# Shaping a minibinder for a CMP/dCMP deaminase

The target is a zinc-binding CMP/dCMP deaminase protein from Actinomycetota.

Target sequence: MHQETARDVHWLRMAIALSQQARAAGDEPFGALLVGAGGVLLAQERNSVVTDRDVSAHPELKLAVWAGRNLDPEVARLTTMYTSCENCAMCAAAMVWANLGTLVYSLSGTSLTELQGPRHTTMTIRAREIFLHTSRPVEVRGPLIEEEARAVHAGYWA

Starting binder, 65 residues: MDMEEYERLKKLSDELEAAIDAVVEEGFEAGAYTDEQFAEVKRLAKEHAKVYFRILKMEKEAREQ

The site spans a helical stretch of the target from H10 to Q21, a strand and loop region from G36 to Q44, and a patch from W66 to V75. The binder faces it with two helices and the loop between them.

All structures here are computed, and every change in binding is a prediction rather than a measurement. Each variant edits the binder and is compared with the reference, the best design up to that point.

## 1. Y52M and L56Y

What do Y52M and L56Y do to predicted binding? They weaken it, and the variant has no reliable pose. In the reference, Y52 on the second helix lies against target V40 and L42 and hydrogen-bonds to the backbone of target A37, while L56 meets target V75. Methionine gives up the ring and hydroxyl, and tyrosine may crowd V75. Either could be responsible.

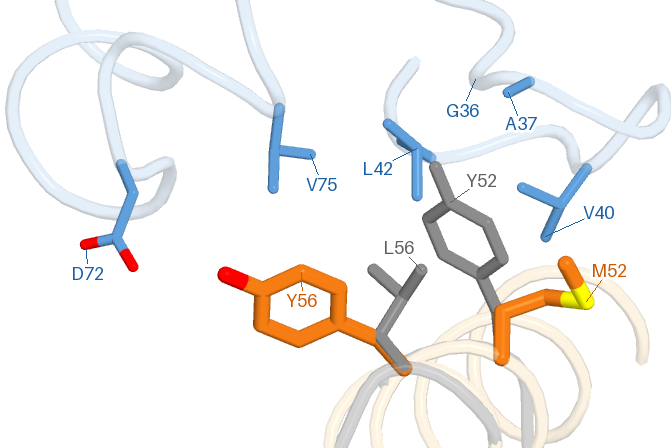
Y52M and L56Y overlaid on the reference pose near target A37, V40, L42 and V75, with old side chains gray, new ones orange and target residues blue. Each close-up shows one of several predicted models, with close polar atoms joined by dashes; only those that persist from model to model count as bonds in the text.

## 2. F38L and H48N

Could you tell me whether F38L with H48N improves predicted affinity? Yes, it improves. F38, on the second helix, covers target M14, A17, L18 and Q21, whereas leucine keeps only A17 and Q21. H48 rests on target V40, which asparagine merely grazes.

Elsewhere, binder Y33 gains target M14 and binder K42 gains target Q44, though binder D21 lets go of target H10 and binder F28 of target E148. Smaller side chains may let the helices settle differently, but the credit belongs to the pair. Both edits are carried forward.

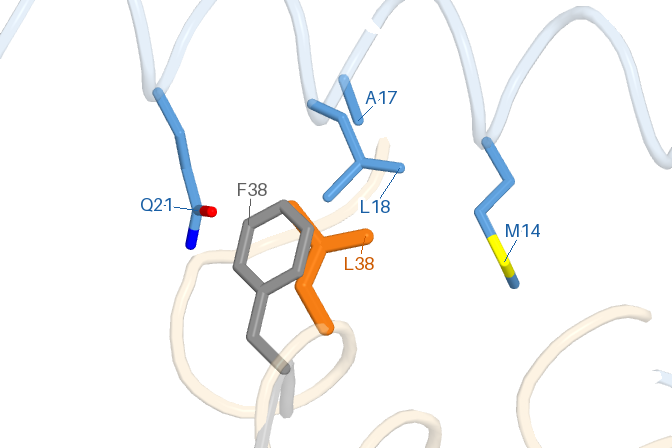
F38L beside target M14, A17, L18 and Q21.

## 3. E25K and V41E

Is predicted binding better after E25K and V41E, or not? It is much worse, with no dependable placement of the binder. E25, on the first helix, only brushes target H10, while V41, on the second, sits against target M14. Putting a carboxylate against that nonpolar methionine is the likelier problem, although the charge reversal at 25 may contribute.

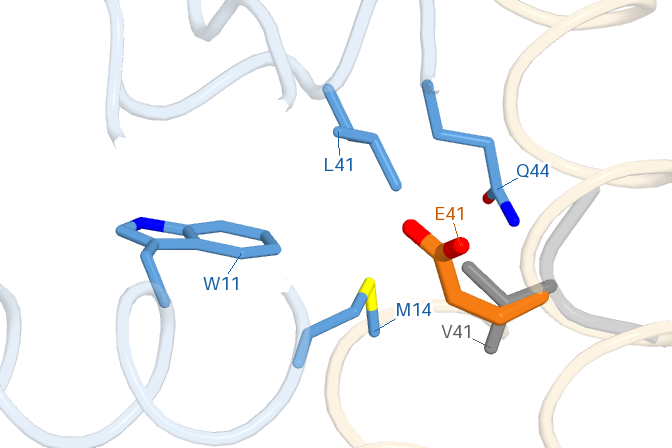
V41E overlaid on the reference pose near target W11, M14, L41 and Q44.

## 4. E25Y and F28E

Is modelled binding enhanced by E25Y and F28E? No, it is greatly diminished, and the pose becomes uncertain. F28, on the first helix, leans on target H10 and R13, and E25 lies at the fringe of H10. Glutamate might seem a natural partner for arginine, but no such pairing can be established here. It may fit poorly, or the new tyrosine may crowd H10.

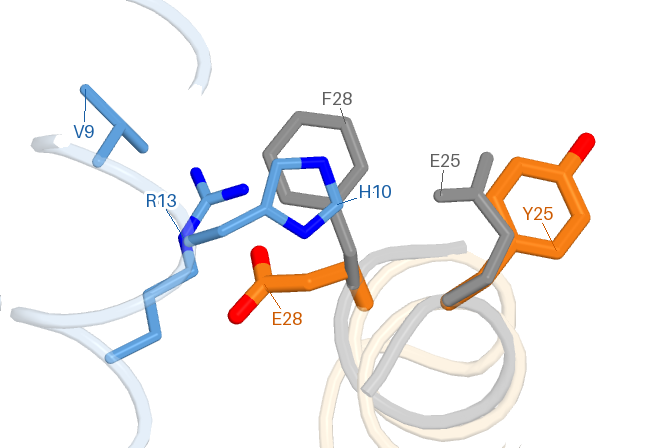
F28E and E25Y overlaid on the reference pose near target V9, H10 and R13.

## 5. E17Y and A45P

Is the variant with E17Y and A45P predicted to improve on the reference? No, it is a long step backward, without a trustworthy pose. Binder E17 just reaches target V40, and binder A45 sits against target L41. Proline lacks a backbone NH and probably distorts the second helix at this contact. Tyrosine may also be too bulky at 17.

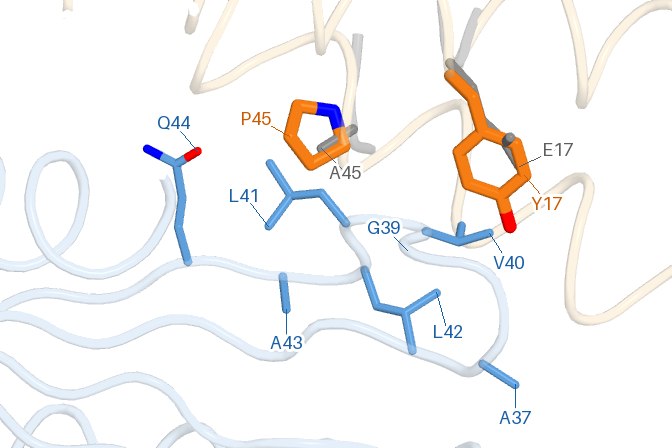
A45P and E17Y overlaid on the reference pose near target G39, V40 and L41.

## 6. K42N and A49Y

Do K42N and A49Y leave predicted binding better or worse? Worse, and the model cannot place the binder with confidence. On the second helix, K42 reaches target Q44 and A49 nestles against target L42. Asparagine shortens that reach, while tyrosine puts a large ring where a methyl group fits. Crowding at 49 is plausible but unproven.

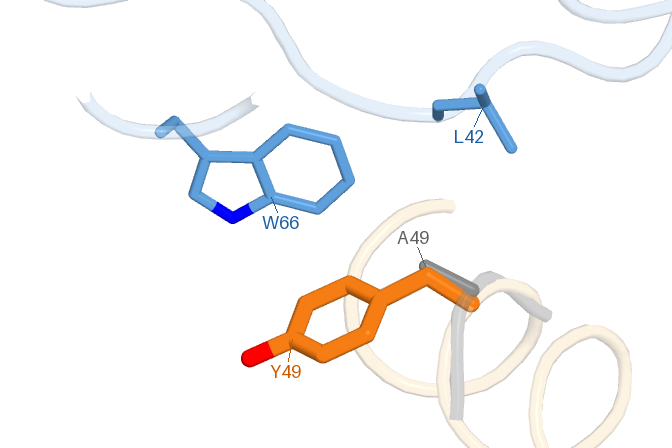
A49Y beside target L42 and W66.

## 7. Y33G and K42T

What do Y33G and K42T do to computed binding? They weaken it, leaving no convincing pose. Y33, in the binder's loop, spreads across target R13, M14 and A17. Glycine removes that whole surface and makes the loop more flexible, which could explain the loss. Threonine may also fall short of target Q44, which K42 touches.

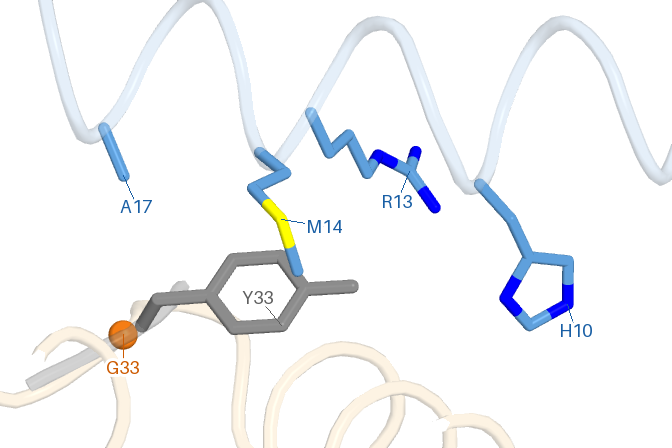
Y33G overlaid on the reference pose near target H10, R13, M14 and A17.

## 8. E17V and A45G

Can you say whether E17V with A45G improves predicted affinity? Yes, it does. Where E17 hardly meets target V40, valine packs against both G39 and V40, a good match for this uncharged surface. Glycine at 45 gives up most of alanine's contact with target L41.

Binder I20 also gains target W11, binder L38 gains target M14, and binder N48 closes on target V40. Removing the methyl group may allow a closer approach, though the two effects cannot be separated. Both edits join the reference.

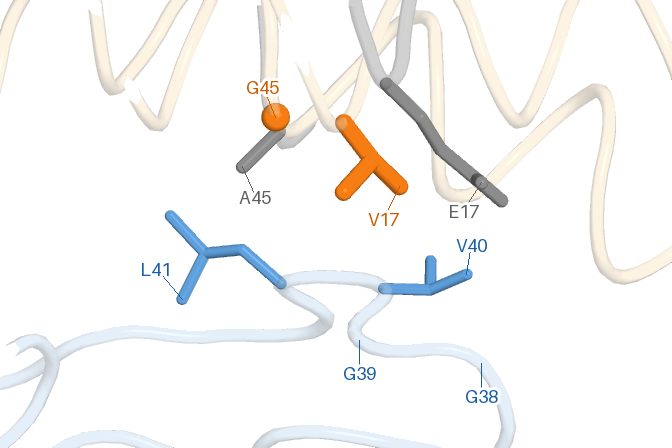
E17V and A45G beside target G38, G39, V40 and L41.

## 9. D21N and V24D

Is binding predicted to be better after D21N and V24D, or not? It is far worse, and no reliable pose emerges. In the current reference, both first-helix residues touch target H10, and D21 hydrogen-bonds to it. Asparagine could still form such a bond, so replacing the nonpolar V24 with a charge at a packed position looks the more damaging edit.

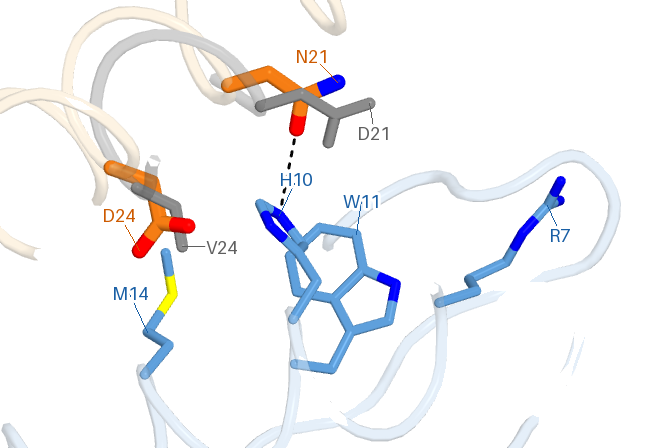
V24D and D21N beside target R7, H10, W11 and M14.

## 10. D14E and I20T

Is predicted binding enhanced by D14E and I20T? No, it is diminished. Binder position 14 has no lasting target contact with either side chain. I20, on the first helix, fits against target W11 and L41, but the smaller, more polar threonine only skims them. Binder A49 also loses target L42. Reduced hydrophobic packing is the likely cost.

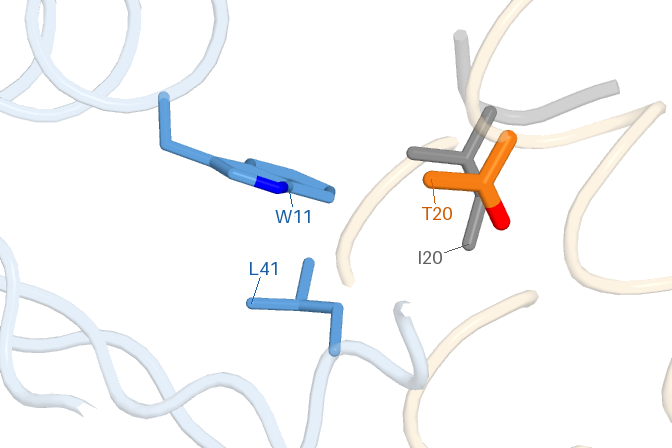
I20T beside target W11 and L41.

## 11. N48H and A49R

Is the variant with N48H and A49R expected to outdo the reference? No, it falls far behind. Histidine at 48 touches target V40, as asparagine does. Arginine keeps alanine's contact with target L42, hydrogen-bonds to its backbone and reaches target W66.

However, binder V17 loses target G39 and V40, and binder F53 loses W66. The larger side chains seem to win local contacts at the expense of the wider fit.

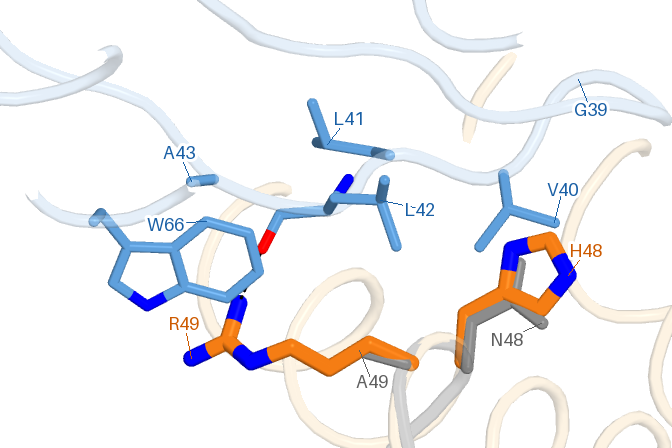
A49R and N48H beside target V40, L41, L42 and W66.

## 12. V17E and N48D

Do V17E and N48D make modelled binding better or worse? Much worse, with no well-defined pose. Binder V17 and N48 both rest on target V40, and V17 also covers target G39. The edits bring carboxylates to this nonpolar patch from both helices. Earlier references tolerate E17, so the trouble may lie with D48 or with the combined charge.

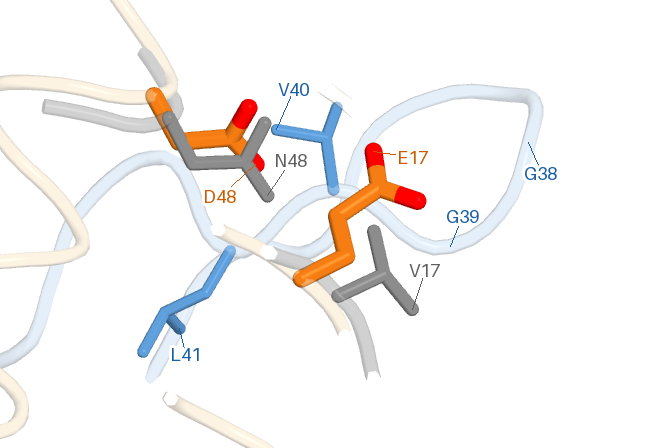
V17E and N48D beside target G38, G39, V40 and L41.

## 13. E7K and A49K

What do E7K and A49K do to predicted binding? They weaken it. Binder position 7 makes no persistent target contact before or after. Like arginine, lysine at 49 keeps target L42, bonds to its backbone and reaches target W66. Binder R63 even gains a salt bridge to target E74.

These added contacts do not explain the decline. Still, tyrosine, arginine and lysine at 49 all appear in poorer variants, suggesting that the position suits a small residue.

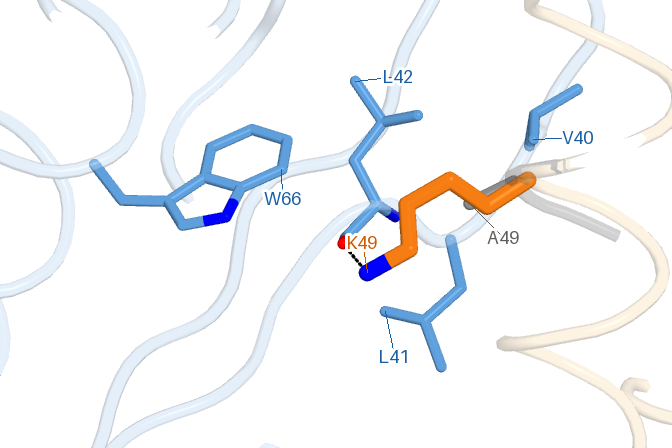
A49K beside target V40, L41, L42 and W66.

## 14. F28S and D35N

Could you tell me whether F28S with D35N raises predicted affinity? Yes, by a large margin. The F28 ring lies against target R13, whereas serine hydrogen-bonds to it. On the second helix, D35 grazes target Q21, and asparagine has no regular contact.

A short, neutral hydroxyl may suit R13 better than a ring or the longer glutamate of variant 4. Removing the charge at 35 could also help, so serine cannot take sole credit. Both edits are kept.

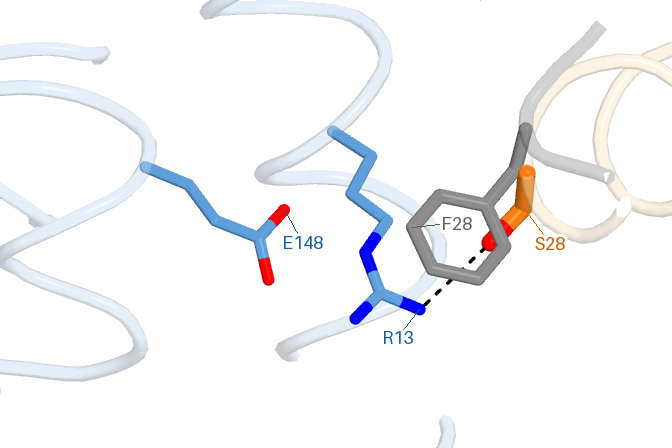
F28S beside target R13 and E148.

## 15. E7K and I20T

Is computed binding better after E7K and I20T, or not? It is worse. Binder position 7 again stays clear of the target. Threonine at 20 keeps target W11 but loses target L41, which isoleucine also reaches. This echoes variant 10 and points to a need for nonpolar bulk, although E7K has also appeared in a poorer variant before.

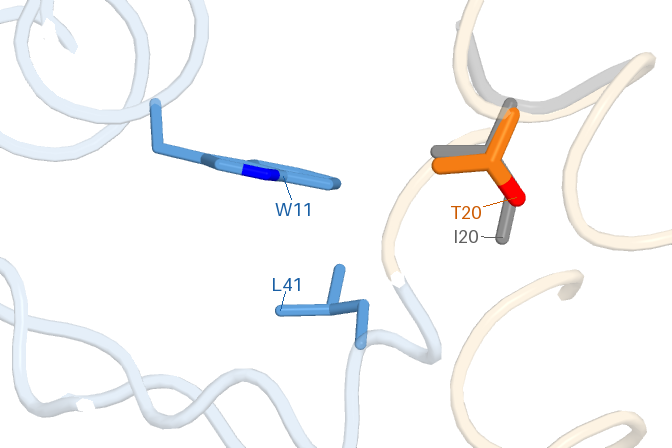
I20T beside target W11 and L41.

## 16. L38F and F53Y

Is predicted binding enhanced by L38F and F53Y? No, it is sharply diminished. Phenylalanine at 38 adds target A17 and L18 to leucine's M14 and Q21. On the second helix, tyrosine at 53 keeps target L71 but trades W66 for V75.

Binder Y52 gains target G36 and a backbone hydrogen bond to A37. Yet binder V17 loses target G39, binder S28 its bond to target R13, and binder K60 its salt bridge to target D72. The extra bulk may shift the binder off these anchors.

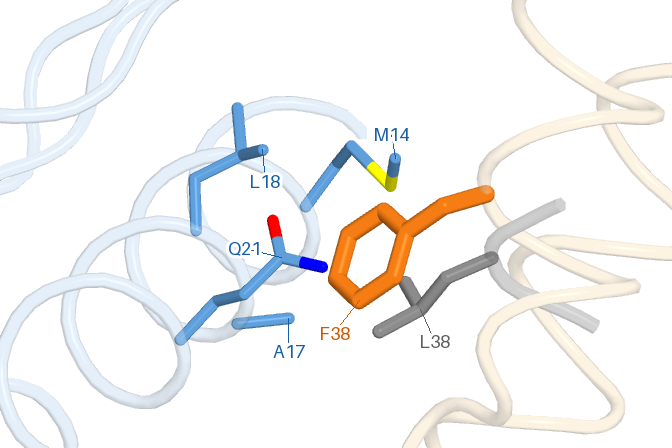
L38F beside target M14, A17, L18 and Q21.

## 17. L56M and K60R

Is the variant with L56M and K60R predicted to beat the reference? No, it is a major setback. Late in the second helix, methionine meets target V75 just as leucine does, and arginine preserves lysine's salt bridge to target D72. The contacts offer no explanation, and even conservative edits can evidently be costly.

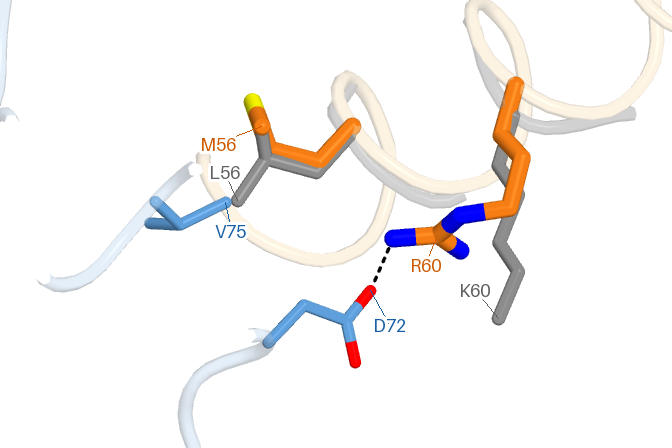
L56M and K60R beside target D72 and V75.

## 18. E25D and V41A

Do E25D and V41A leave expected binding better or worse? Worse. Aspartate at 25 turns a glancing contact with target H10 into a hydrogen bond. Alanine at 41, however, only brushes target M14, L41 and Q44, where valine sits firmly on M14.

Binder N35 gains a hydrogen bond to target Q21, and binder L38 and K42 pick up target A17 and Q44, respectively. Meanwhile binder V24 loses M14 and binder A49 loses target L42. The gains apparently cannot repay the lost hydrophobic packing.

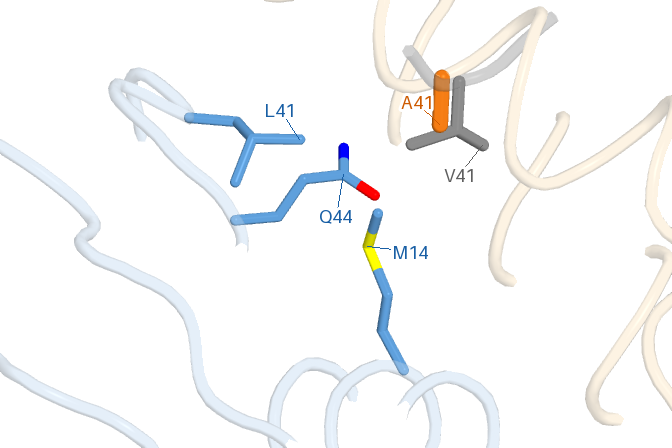
V41A beside target M14, L41 and Q44.

## 19. V41A and F53L

What do V41A and F53L do to predicted binding? They weaken it greatly. Alanine again loosens the hold on target M14. F53 rests on target W66 and L71, whereas leucine scarcely reaches N70 and L71.

Binder N35, L38 and K42 make the same gains as in variant 18, but binder V17 loses target G39 and binder D21 loses target H10, hydrogen bond included. The steeper decline suggests that the ring at 53 matters, though E25D is also absent here.

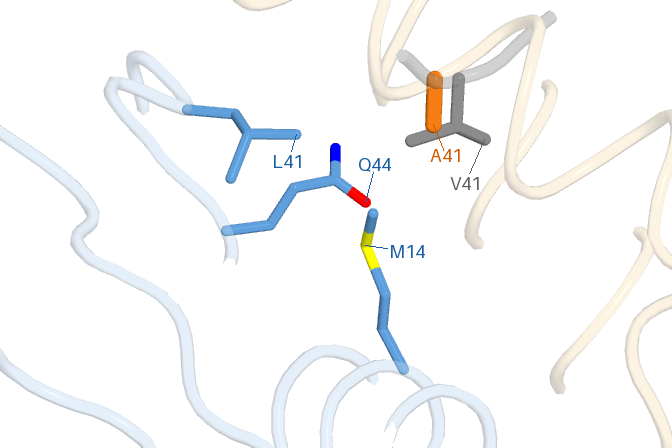
V41A beside target M14, L41 and Q44.

## What the target wants

The best design overall is variant 14, carrying E17V, F28S, D35N, F38L, A45G and H48N. It has a confidently modelled interface and is predicted to bind far better than the starting design.

Its sequence: MDMEEYERLKKLSDELVAAIDAVVEEGSEAGAYTNEQLAEVKRLGKENAKVYFRILKMEKEAREQ

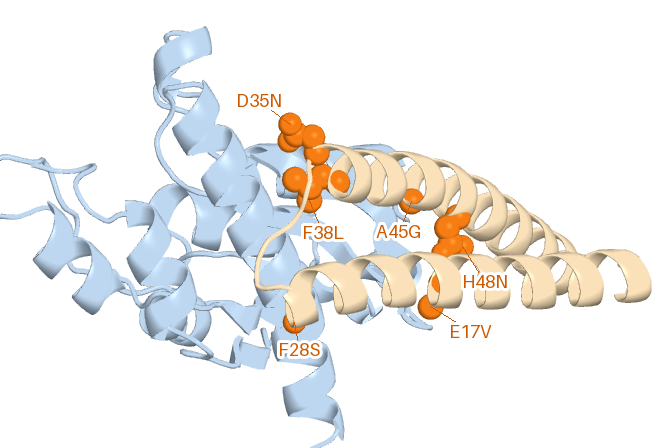
The whole final complex, with the target pale blue, the binder pale orange and side chains that differ from the start as orange spheres.

Because the edits come in pairs, preferences at single positions remain inferences. The predictions favor a nonpolar core of moderate size: binder V17 on target G39 and V40, I20 between target W11 and L41, and binder V24, L38 and V41 around target M14. They favor keeping aromatic rings at binder Y33, over target M14 and A17, at Y52, over target V40, L42 and V75, and at F53, over target W66 and L71. Binder L56 adds cover for V75.

Facing the target's strand, small or neutral residues fare best, namely binder G45, N48 and A49. The favored polar links run from binder D21 to target H10, from S28 to target R13 and from K60 to target D72.

The predictions discourage charges at binder positions 24, 41 and 48, proline at 45, extra bulk at 38 and 49, and smaller side chains at 20, 33, 41 and 53. A new hydrogen bond is a poor bargain when it comes with looser packing across the rest of the site.